Mutating a nanobody against a TSCPD domain-containing protein

The target is a TSCPD domain-containing protein from Desulfuromonadales: MTKSPRQRKLTGATYEISTGCGCVYVTCNDQDGQLFEVFAKLGKSGGCGSAIMEGLGRSISIGLRSGVDPADLVKTLQGIQCHRPPSCVDAVAKAVLEHVYSVEK

Starting nanobody, numbered sequentially along the chain: QVQLVESGGGLVQAGGSLRLSCAASGSISSNFAEGWYRQAPGKQRELVAAIFDDGYAIYADSVKGRFTISRDNAKNTVYLQMNSLKPGDTAVYYCNLLSSRGRRFENYWGQGTQVTVSS

The two are predicted to dock like this:
Amino acid sequence: MTKSPRQRKLTGATYEISTGCGCVYVTCNDQDGQLFEVFAKLGKSGGCGSAIMEGLGRSISIGLRSGVDPADLVKTLQGIQCHRPPSCVDAVAKAVLEHVYSVEK
Amino acid sequence: QVQLVESGGGLVQAGGSLRLSCAASGSISSNFAEGWYRQAPGKQRELVAAIFDDGYAIYADSVKGRFTISRDNAKNTVYLQMNSLKPGDTAVYYCNLLSSRGRRFENYWGQGTQVTVSS
């Protein structure tokens, strides 16, 4: 499966979601009216949590550019828990849902 | 599958209030979000408010502080409380439910209910 080419300029939004470990910042960019890429950043710098969030965002973006449906991403990530809910992974699902609901109608 | 029925629209004077209801029935495989859109004549349909499955709500800037969305899960009903109505709120209001069909998002829409705000 071949990734879709990326235009030089995209538009989108960044969502701030509160979690048990602080704020997660999720950027959702669109191409041709469809969710194209997602970046995730933990507001607290350093440590493994920040690296994991970056890796999650990159993996989601590869999936989206390769034809993965955002609904499948949400179903997979939604409700994943940690000992300090809501989890950072669940926060990414929330941001994607808010983005899809705001843009694709 | 899923049927949405809006009610509560009508004619109201500026400054007044209305409460819209959207009752959902049928087989809902997933309920990611429910919300209200509105469309005035000659304008594009716009999001008014939405409530997500975790209870988080979003609002259009033009209605923040005046409108409140809420959900009664026992009745499968979503409400839009509209206060301090303005003539610019005049539109057909549509209920929307975001679900899935297989692995894709699927939108369900109500028939719409007219809200008219007079001066």
């Amino acid at each position: 499966m071949t990734k879709s080419p990326r235009q030089r300029k995209l538009t989108g939004a960044t969502y701030e979601i509160s979690t048990g470990c602080g704020c997660v910042y999720v950027t959702c960019n669109d191409q041709d009216g469809q969710l194209f890429e997602v970046f995730a950043k933990l507001g607290k710098s350093g440590g493994c949590g920040s690296a994991i969030m970056e890796g999650l965002g990159r993996s989601i973006s590869i999936g989206l550019r390769s034809g993965v449906d955002p609904a499948d991403l949400v179903k997979t990530l939604q409700g994943i828990q940690c000992h300090r809910p809501p989890s950072c992974v669940d926060a990414v699902a929330k941001a994607v849902l808010e983005h899809v609901y705001s843009v694709e109608k | 599958q899923v049927q949405l029925v809006e009610s509560g629209g009508g004619l109201v004077q500026a400054g007044g209030s209305l409460r819209l209801s959207c009752a959902a029935s049928g087989s809902i495989s997933s309920n990611f979000a429910e919300g209200w859109y509105r469309q005035a004549p000659g304008k594009q349909r716009e999001l008014v408010a939405a409530i997500f499955d975790d209870g988080y709500a979003i609002y259009a800037d033009s209605v923040k502080g005046r409108f409140t969305i809420s959900r009664d899960n026992a009745k499968n009903t979503v409400y839009l409380q509209m206060n301090s109505l303005k003539p610019g709120d005049t539109a057909v209001y549509y209920c929307n439910l975001l679900s899935s069909r297989g692995r894709r998002f699927e939108n369900y829409w109500g028939q719409g209910t007219q809200v008219t705000v007079s001066s």

Every effect below rests on the computed score of a predicted complex, so neither structures nor outcomes are measured.

1. Q: With the starting nanobody as the template, what do F32Y (CDR1), I58V (CDR2) and F105Y (CDR3) do? A: The predicted effect is strongly negative, so the template stays. Binder Phe32 and Phe105 lie against a largely nonpolar patch around target Leu97, and binder Ile58 rests on target Glu98. Burying two new hydroxyls in that patch may be costly, but the variant has no reliable pose in which to check this.

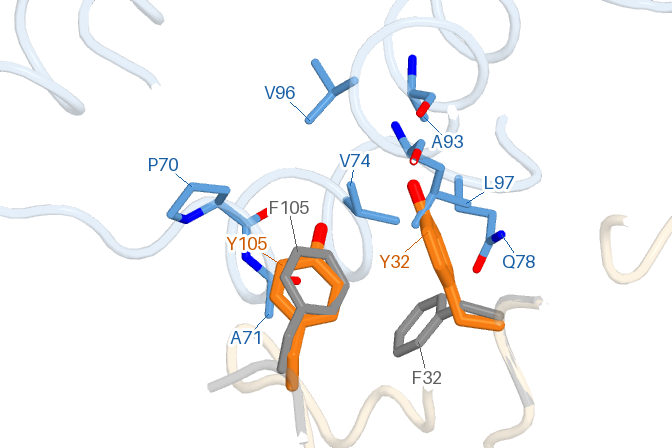
F105Y and F32Y laid onto the template's pose near target Pro70, Val74 and Leu97, with old side chains gray, new ones orange and target residues blue. Each close-up shows one of several predicted models, with close polar atoms joined by dashes; a bond that most other predictions lack is treated as absent in the text.

2. Q: How do E34L and G35F in CDR1 fare alongside R103H in CDR3? A: The variant scores far below the template and is dropped. The backbone of binder Gly35 hydrogen-bonds to target Tyr101, which binder Glu34 only grazes, and a phenyl ring may not fit so close. A mostly neutral histidine is also unlikely to keep the salt bridge from binder Arg103 to target Asp72. The new contacts cannot be modelled with confidence.

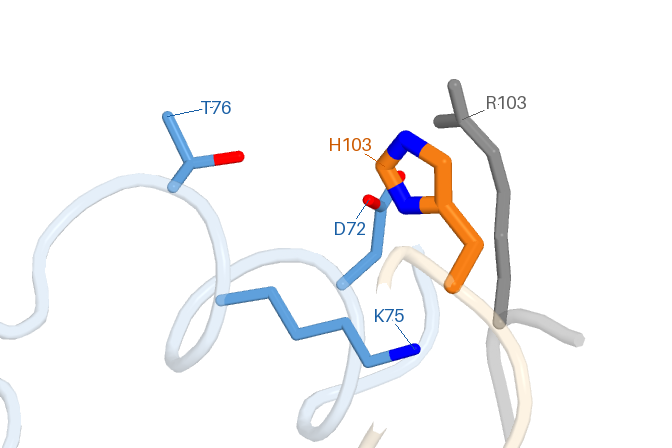
R103H laid onto the template's pose, with target Asp72, Lys75 and Thr76.

3. Q: What follows from pairing G35R with the CDR3 mutation G102N? A: The calculation strongly disfavors the pair. Binder Gly102 only brushes target Lys75, whereas binder Gly35 bonds to target Tyr101. Crowding by the long, charged arginine is a plausible cause, though no dependable pose emerges.

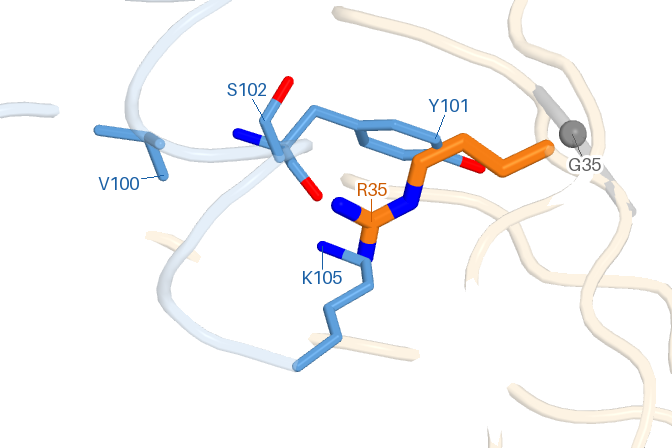
G35R laid onto the template's pose, with target Val100, Tyr101, Ser102 and Lys105.

4. Q: What if G35R comes with Y56A in CDR2? A: This variant is also far inferior by the score, and its placement is uncertain. Binder Tyr56 makes only marginal contact with target Glu98. All the variants with a large side chain at binder position 35 fare badly, which suggests little room there, although each carries other mutations.

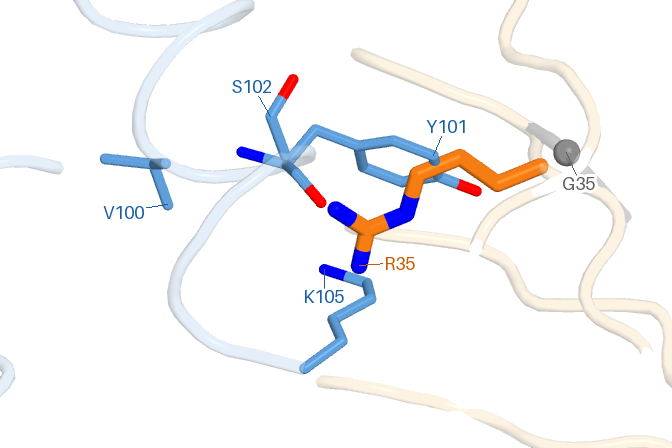
G35R from this variant, overlaid on the template's pose beside target Tyr101 and Lys105.

5. Q: What is the effect of two new tyrosines, A33Y in CDR1 and R103Y? A: It is predicted to be strongly negative, and the template is unchanged. The small binder Ala33 sits against target Tyr101, where an added ring could clash. Tyrosine at binder position 103 also lacks the charge that pairs with target Asp72. Without a trustworthy pose, both explanations are inferences.

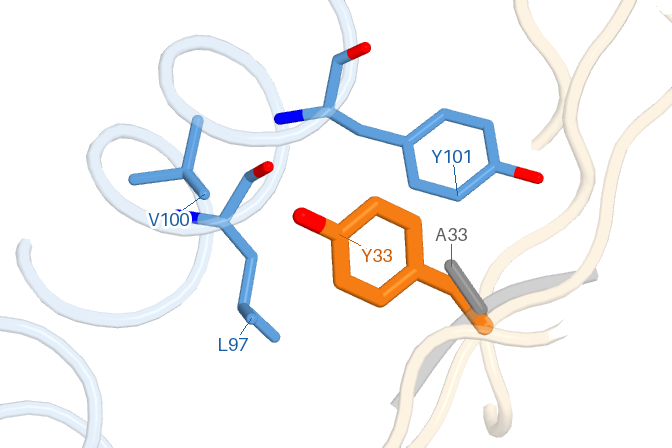
A33Y laid onto the template's pose, with target Leu97, Val100 and Tyr101.

6. Q: How does the CDR3 pair S100T and R103N compare with the template? A: It scores above it, and this variant becomes the template. Binder Ser100 hydrogen-bonds to target Lys75, whereas threonine, with its extra methyl group, packs against that lysine. Binder Asn103 still touches target Asp72 but gives up the arginine's salt bridge. That bridge therefore seems dispensable, which points toward the CDR1 mutations as the trouble in variants 2 and 5.

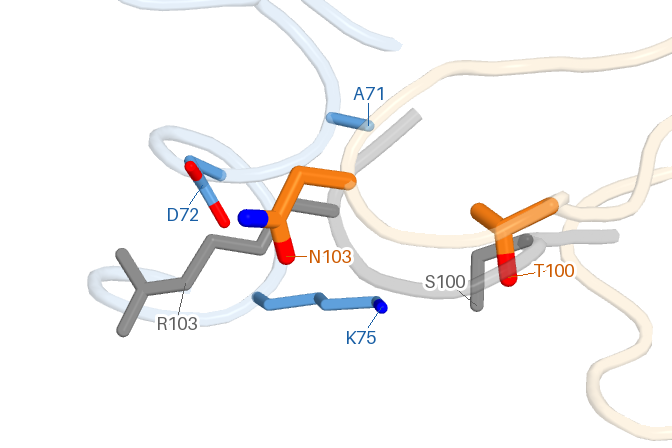
R103N and S100T, with target Ala71, Asp72 and Lys75.

7. Q: What happens with F32T and G102L? A: The predicted effect is negative, and neither is kept. Binder Phe32 leans on target Val74, Lys75 and Leu97, and in this template the backbone of binder Gly102 hydrogen-bonds to that same lysine. Neither replacement holds a steady contact, perhaps because threonine is too short and leucine restricts the loop. Binder Asp53 also loses its bond to target Gln78, while binder Asp54 comes near the like-charged target Asp90.

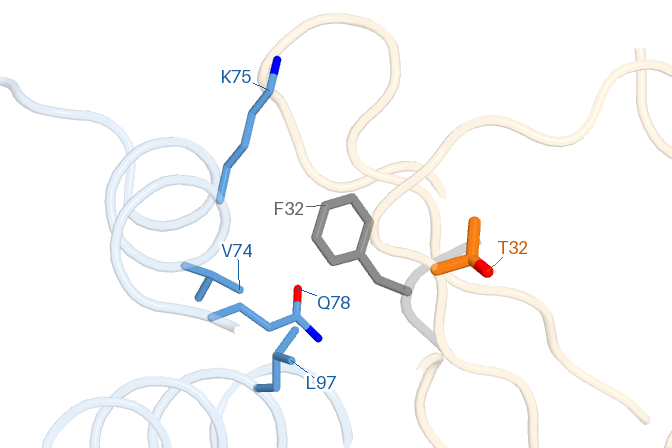
F32T, with target Val74, Lys75, Gln78 and Leu97.

8. Q: What do N103G, F105Y and E106T do together in CDR3? A: The calculation favors them, and all three enter the template. The pose shifts, and binder position 103 trades contact with target Asp72 for a backbone hydrogen bond to target Gln34. Binder Tyr105 keeps the phenylalanine's contacts with target Pro70 and Val100, leaves Ala71, Val74 and Leu97 for Gln34 and Val103, and hydrogen-bonds to the backbone of target Leu35. Binder Phe32 moves from target Val74 and Lys75 onto Pro70, Ala71 and Val100. Binder position 106 has no steady contact before or after. F105Y also appears in variant 1, so its value probably depends on context, with the flexible glycine perhaps helping the hydroxyl find a partner.

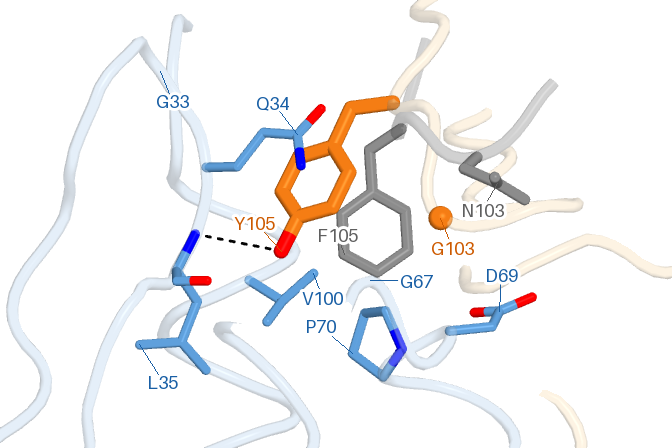
F105Y and N103G, with the old binder laid onto the new pose near target Gln34, Leu35, Pro70 and Val100.

9. Q: How do G103N and Y105K fare? A: They score far below the template and are discarded. Binder Asn103 lacks the glycine's bond to target Gln34, and the new lysine only skims target Gly33 and Val100. A flexible, charged chain is probably a poor substitute for a ring that both packs and hydrogen-bonds. Binder Phe32 and Thr100 also lose contact with target Pro70.

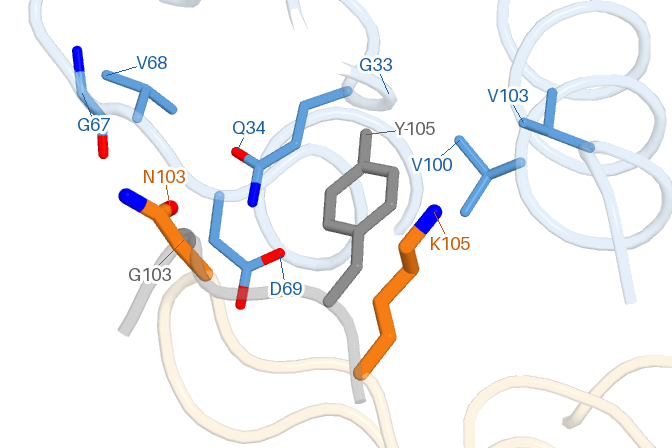
Y105K and G103N, with target Gly33, Gln34, Asp69 and Val100.

10. Q: What comes of A57T in CDR2 with S99D in CDR3? A: The variant is superior by the score and takes over as the template. Neither position touches the target steadily, before or after mutation, so the contacts do not explain the gain.

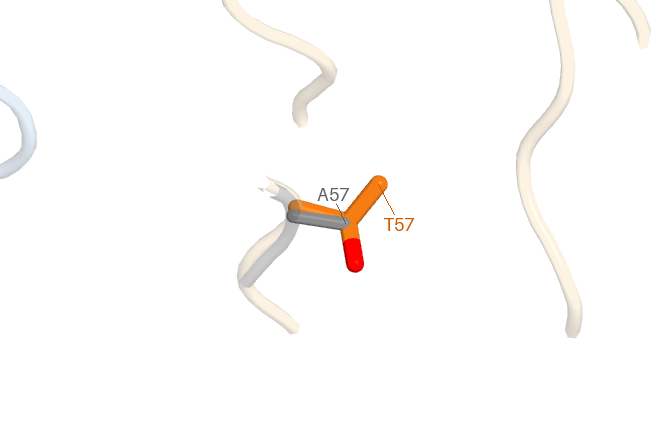
A57T, with no target residue close enough to be drawn.

11. Q: What about D54L in CDR2 with N96M and R101H in CDR3? A: The calculation disfavors this set, so the template stands. Binder Asp54 hydrogen-bonds to target Gln78 and forms a salt bridge with target Lys94, and leucine can do neither. Binder Met96 keeps the backbone bond and packing with target Tyr101 but loses the asparagine's other hydrogen bond to it, along with contact to target Lys105. Binder position 101 grazes target Asp69 either way. The lost polar pairings probably outweigh the new packing around target Val74.

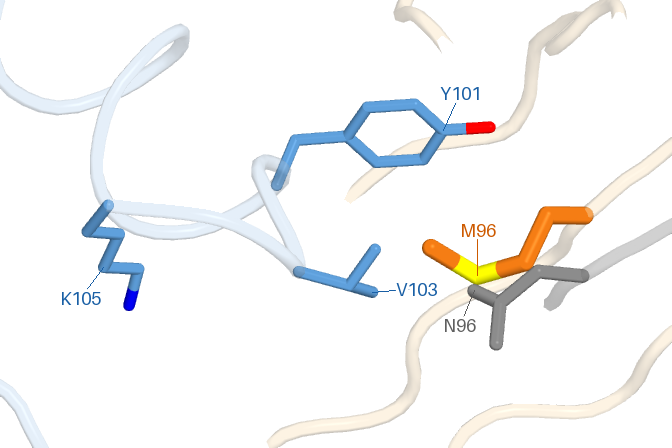
N96M, with target Tyr101, Val103 and Lys105.

12. Q: How does the design respond to D53N and Y56L in CDR2? A: The predicted effect is strongly negative. Binder Asp53 scarcely reaches target Lys75, but binder Tyr56 now lies against target Lys94 and Leu97. Leucine may cover these less well than a flat ring, and removing a negative charge near lysines could add to the cost. The variant's pose is too uncertain to tell.

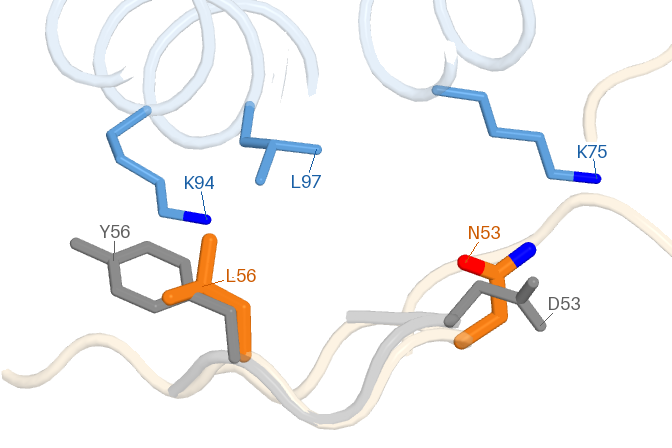
Y56L and D53N laid onto the template's pose, with target Lys75, Lys94 and Leu97.

13. Q: What if two tyrosines become aliphatic, through Y56V and Y105L? A: The result is far inferior by the score. Leucine has no hydroxyl to reproduce the bond from binder Tyr105 to the backbone of target Leu35, and valine offers less surface to target Lys94 and Leu97. No reliable pose results, but greasy side chains alone appear insufficient at one or both sites.

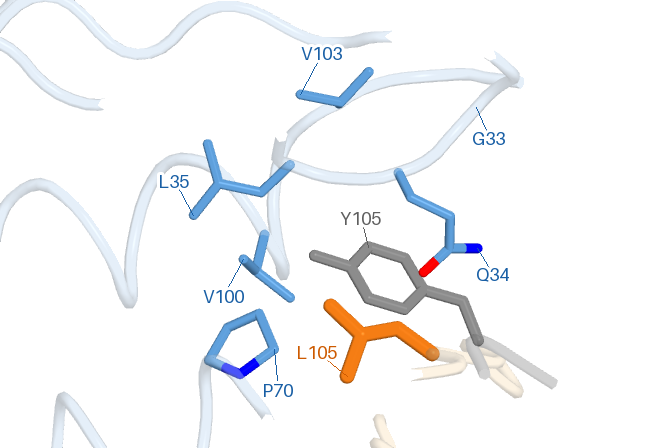
Y105L, with target Gln34, Leu35, Pro70, Val100 and Val103.

14. Q: Where does a variant with Y56K and the CDR3 mutation L98F rank? A: It scores far below the template. Binder Leu98 fits against target Val100 and Tyr101, where phenylalanine may be too bulky. Lysine at binder position 56 would also put a positive charge beside target Lys94. Either could explain why the nanobody cannot be placed with confidence.

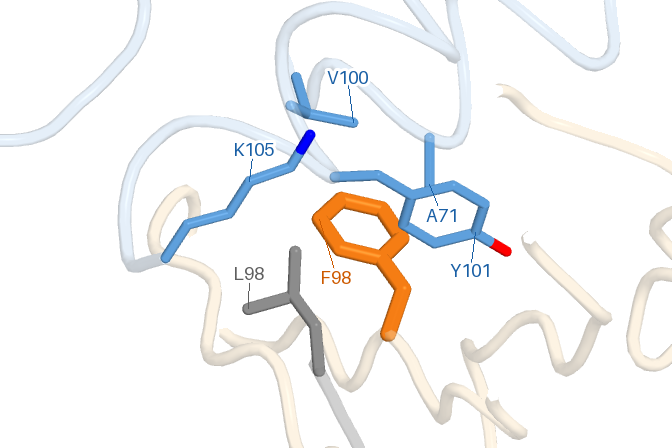
L98F, with target Ala71, Val100, Tyr101 and Lys105.

15. Q: What do F52Y in CDR2, D54E and N96W do together? A: They are strongly disfavored by the calculation. Binder Phe52 and Asn96 both contact target Tyr101, so an added hydroxyl and a large indole may crowd it. Glutamate retains the charge of binder Asp54, but its extra length could misalign the pairing with target Gln78 and Lys94. There is no dependable pose to separate these possibilities.

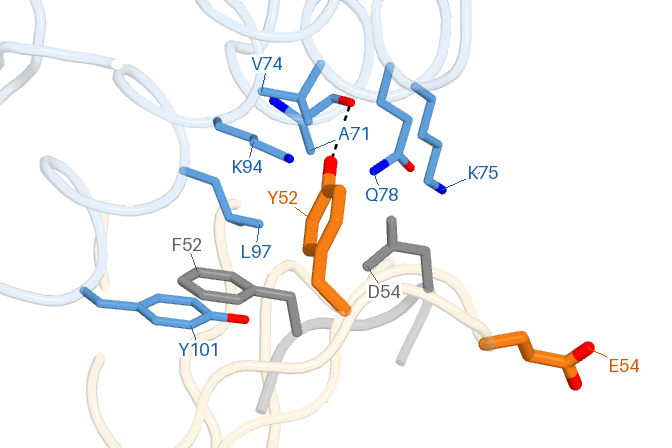
F52Y and D54E, with target Gln78, Lys94, Leu97 and Tyr101.

16. Q: What is the outcome of L98G with G103R? A: The predicted effect is strongly negative. Binder Arg103 preserves the backbone bond to target Gln34, but binder Gly98 hardly meets target Tyr101 and gives up the leucine's packing. Binder Tyr37 also loses its bond to the backbone of target Tyr101, and binder Thr100 lets go of target Asp69 and Pro70. A gap left by the leucine is a likely cause, though arginine may also alter the loop.

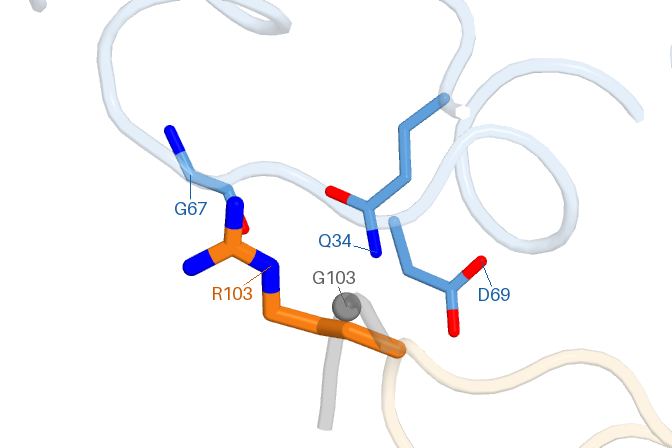
G103R, with target Gln34, Gly67 and Asp69.

17. Q: How does F52H fare with N107L in CDR3? A: By the score, the variant is far inferior. Histidine is smaller and more polar than binder Phe52, so it probably suits target Leu97 and Tyr101 less well. A leucine side chain cannot replace the hydrogen bond from binder Asn107 to target Lys105. The new contacts remain unresolved.

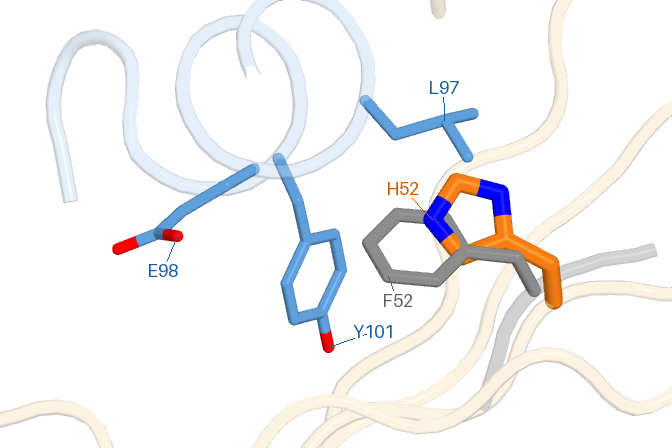
F52H laid onto the template's pose, with target Leu97, Glu98 and Tyr101.

18. Q: What happens when CDR3 takes R101H, G102Y and Y105K? A: The calculation strongly disfavors the combination. Binder Arg101 and Gly102 only brush target Asp69, whereas binder Tyr105 engages target Gln34, Leu35, Pro70, Val100 and Val103. As in variant 9, losing this ring is the natural suspect, but Y105K is never tested alone and this pose is unreliable.

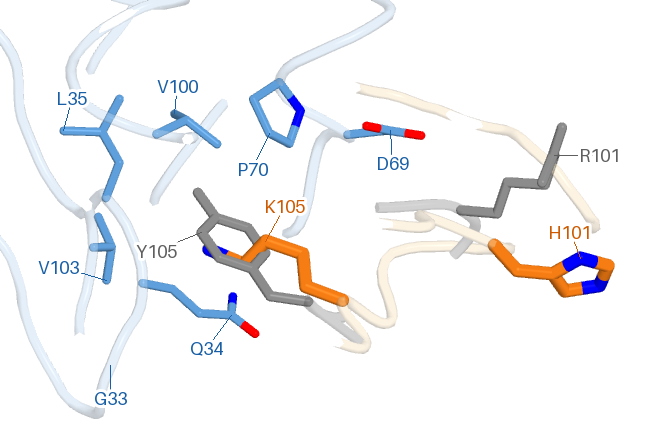
Y105K and R101H laid onto the template's pose, with target Gln34, Leu35, Asp69 and Pro70.

19. Q: What do F32W and T100P do? A: The variant scores far below the template, which is retained. Binder Phe32 nestles among target Pro70, Ala71, Leu97, Val100 and Tyr101, while tryptophan, perhaps too large, finds no steady contact. Binder Thr100 hydrogen-bonds to target Asp69, but proline has no hydrogen to donate and rests on target Ala71 instead. Binder Tyr105 also loses its bond to target Leu35.

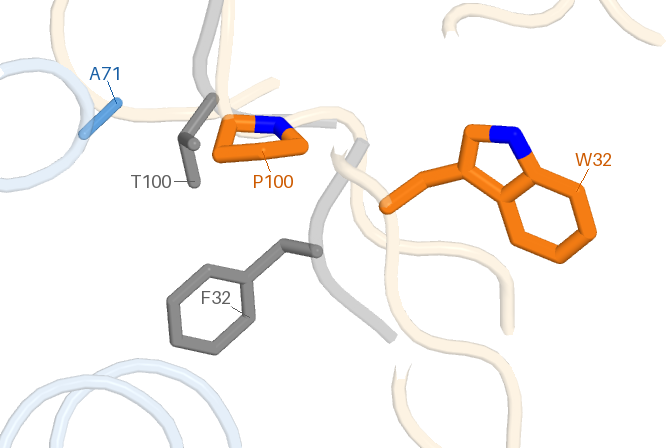
F32W and T100P, with the old binder laid onto the new pose near target Ala71.

The best design is variant 10, which carries A57T, S99D, S100T, R103G, F105Y and E106T. It scores far above the starting nanobody, and its interface is predicted with confidence.

Its sequence is: QVQLVESGGGLVQAGGSLRLSCAASGSISSNFAEGWYRQAPGKQRELVAAIFDDGYTIYADSVKGRFTISRDNAKNTVYLQMNSLKPGDTAVYYCNLLDTRGGRYTNYWGQGTQVTVSS

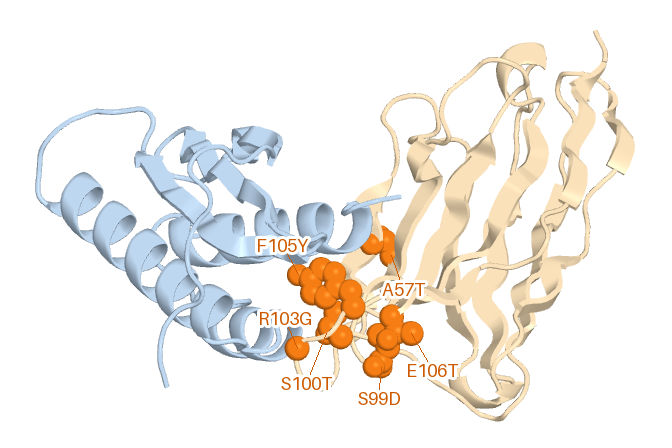
The whole final complex, with the target pale blue, the binder pale orange and side chains that differ from the start as orange spheres.

What does this target want from a binder? The predictions favor a close fit around target Tyr101. The binder supplies small residues at Ala33, Gly35 and Ala50, nonpolar packing from Phe32, Phe52, Leu98 and framework Leu47, and hydrogen bonds from Asn96 and framework Tyr37. Binder Phe32 also covers the neighboring nonpolar patch of target Pro70, Ala71, Leu97 and Val100.

Around this core, the calculation favors a CDR3 with Thr100 bonding to target Asp69, a flexible Gly103 beside target Gln34, and Tyr105 offering both a ring for packing and a bond to the backbone of target Leu35. In CDR2, it favors the short, acidic Asp54 facing target Gln78 and Lys94, and the aromatic Tyr56 against target Lys94 and Leu97. Target Lys105 is met by the binder's polar Asn107 and framework Trp109.

The predictions disfavor variants that add bulk around target Tyr101, shrink binder Phe32 or Leu98, remove the rings at binder positions 56 and 105, or make binder Asp54, Asn96 or Asn107 nonpolar. A salt bridge to target Asp72 appears unnecessary. Because every variant combines mutations, each preference at a single position remains an inference.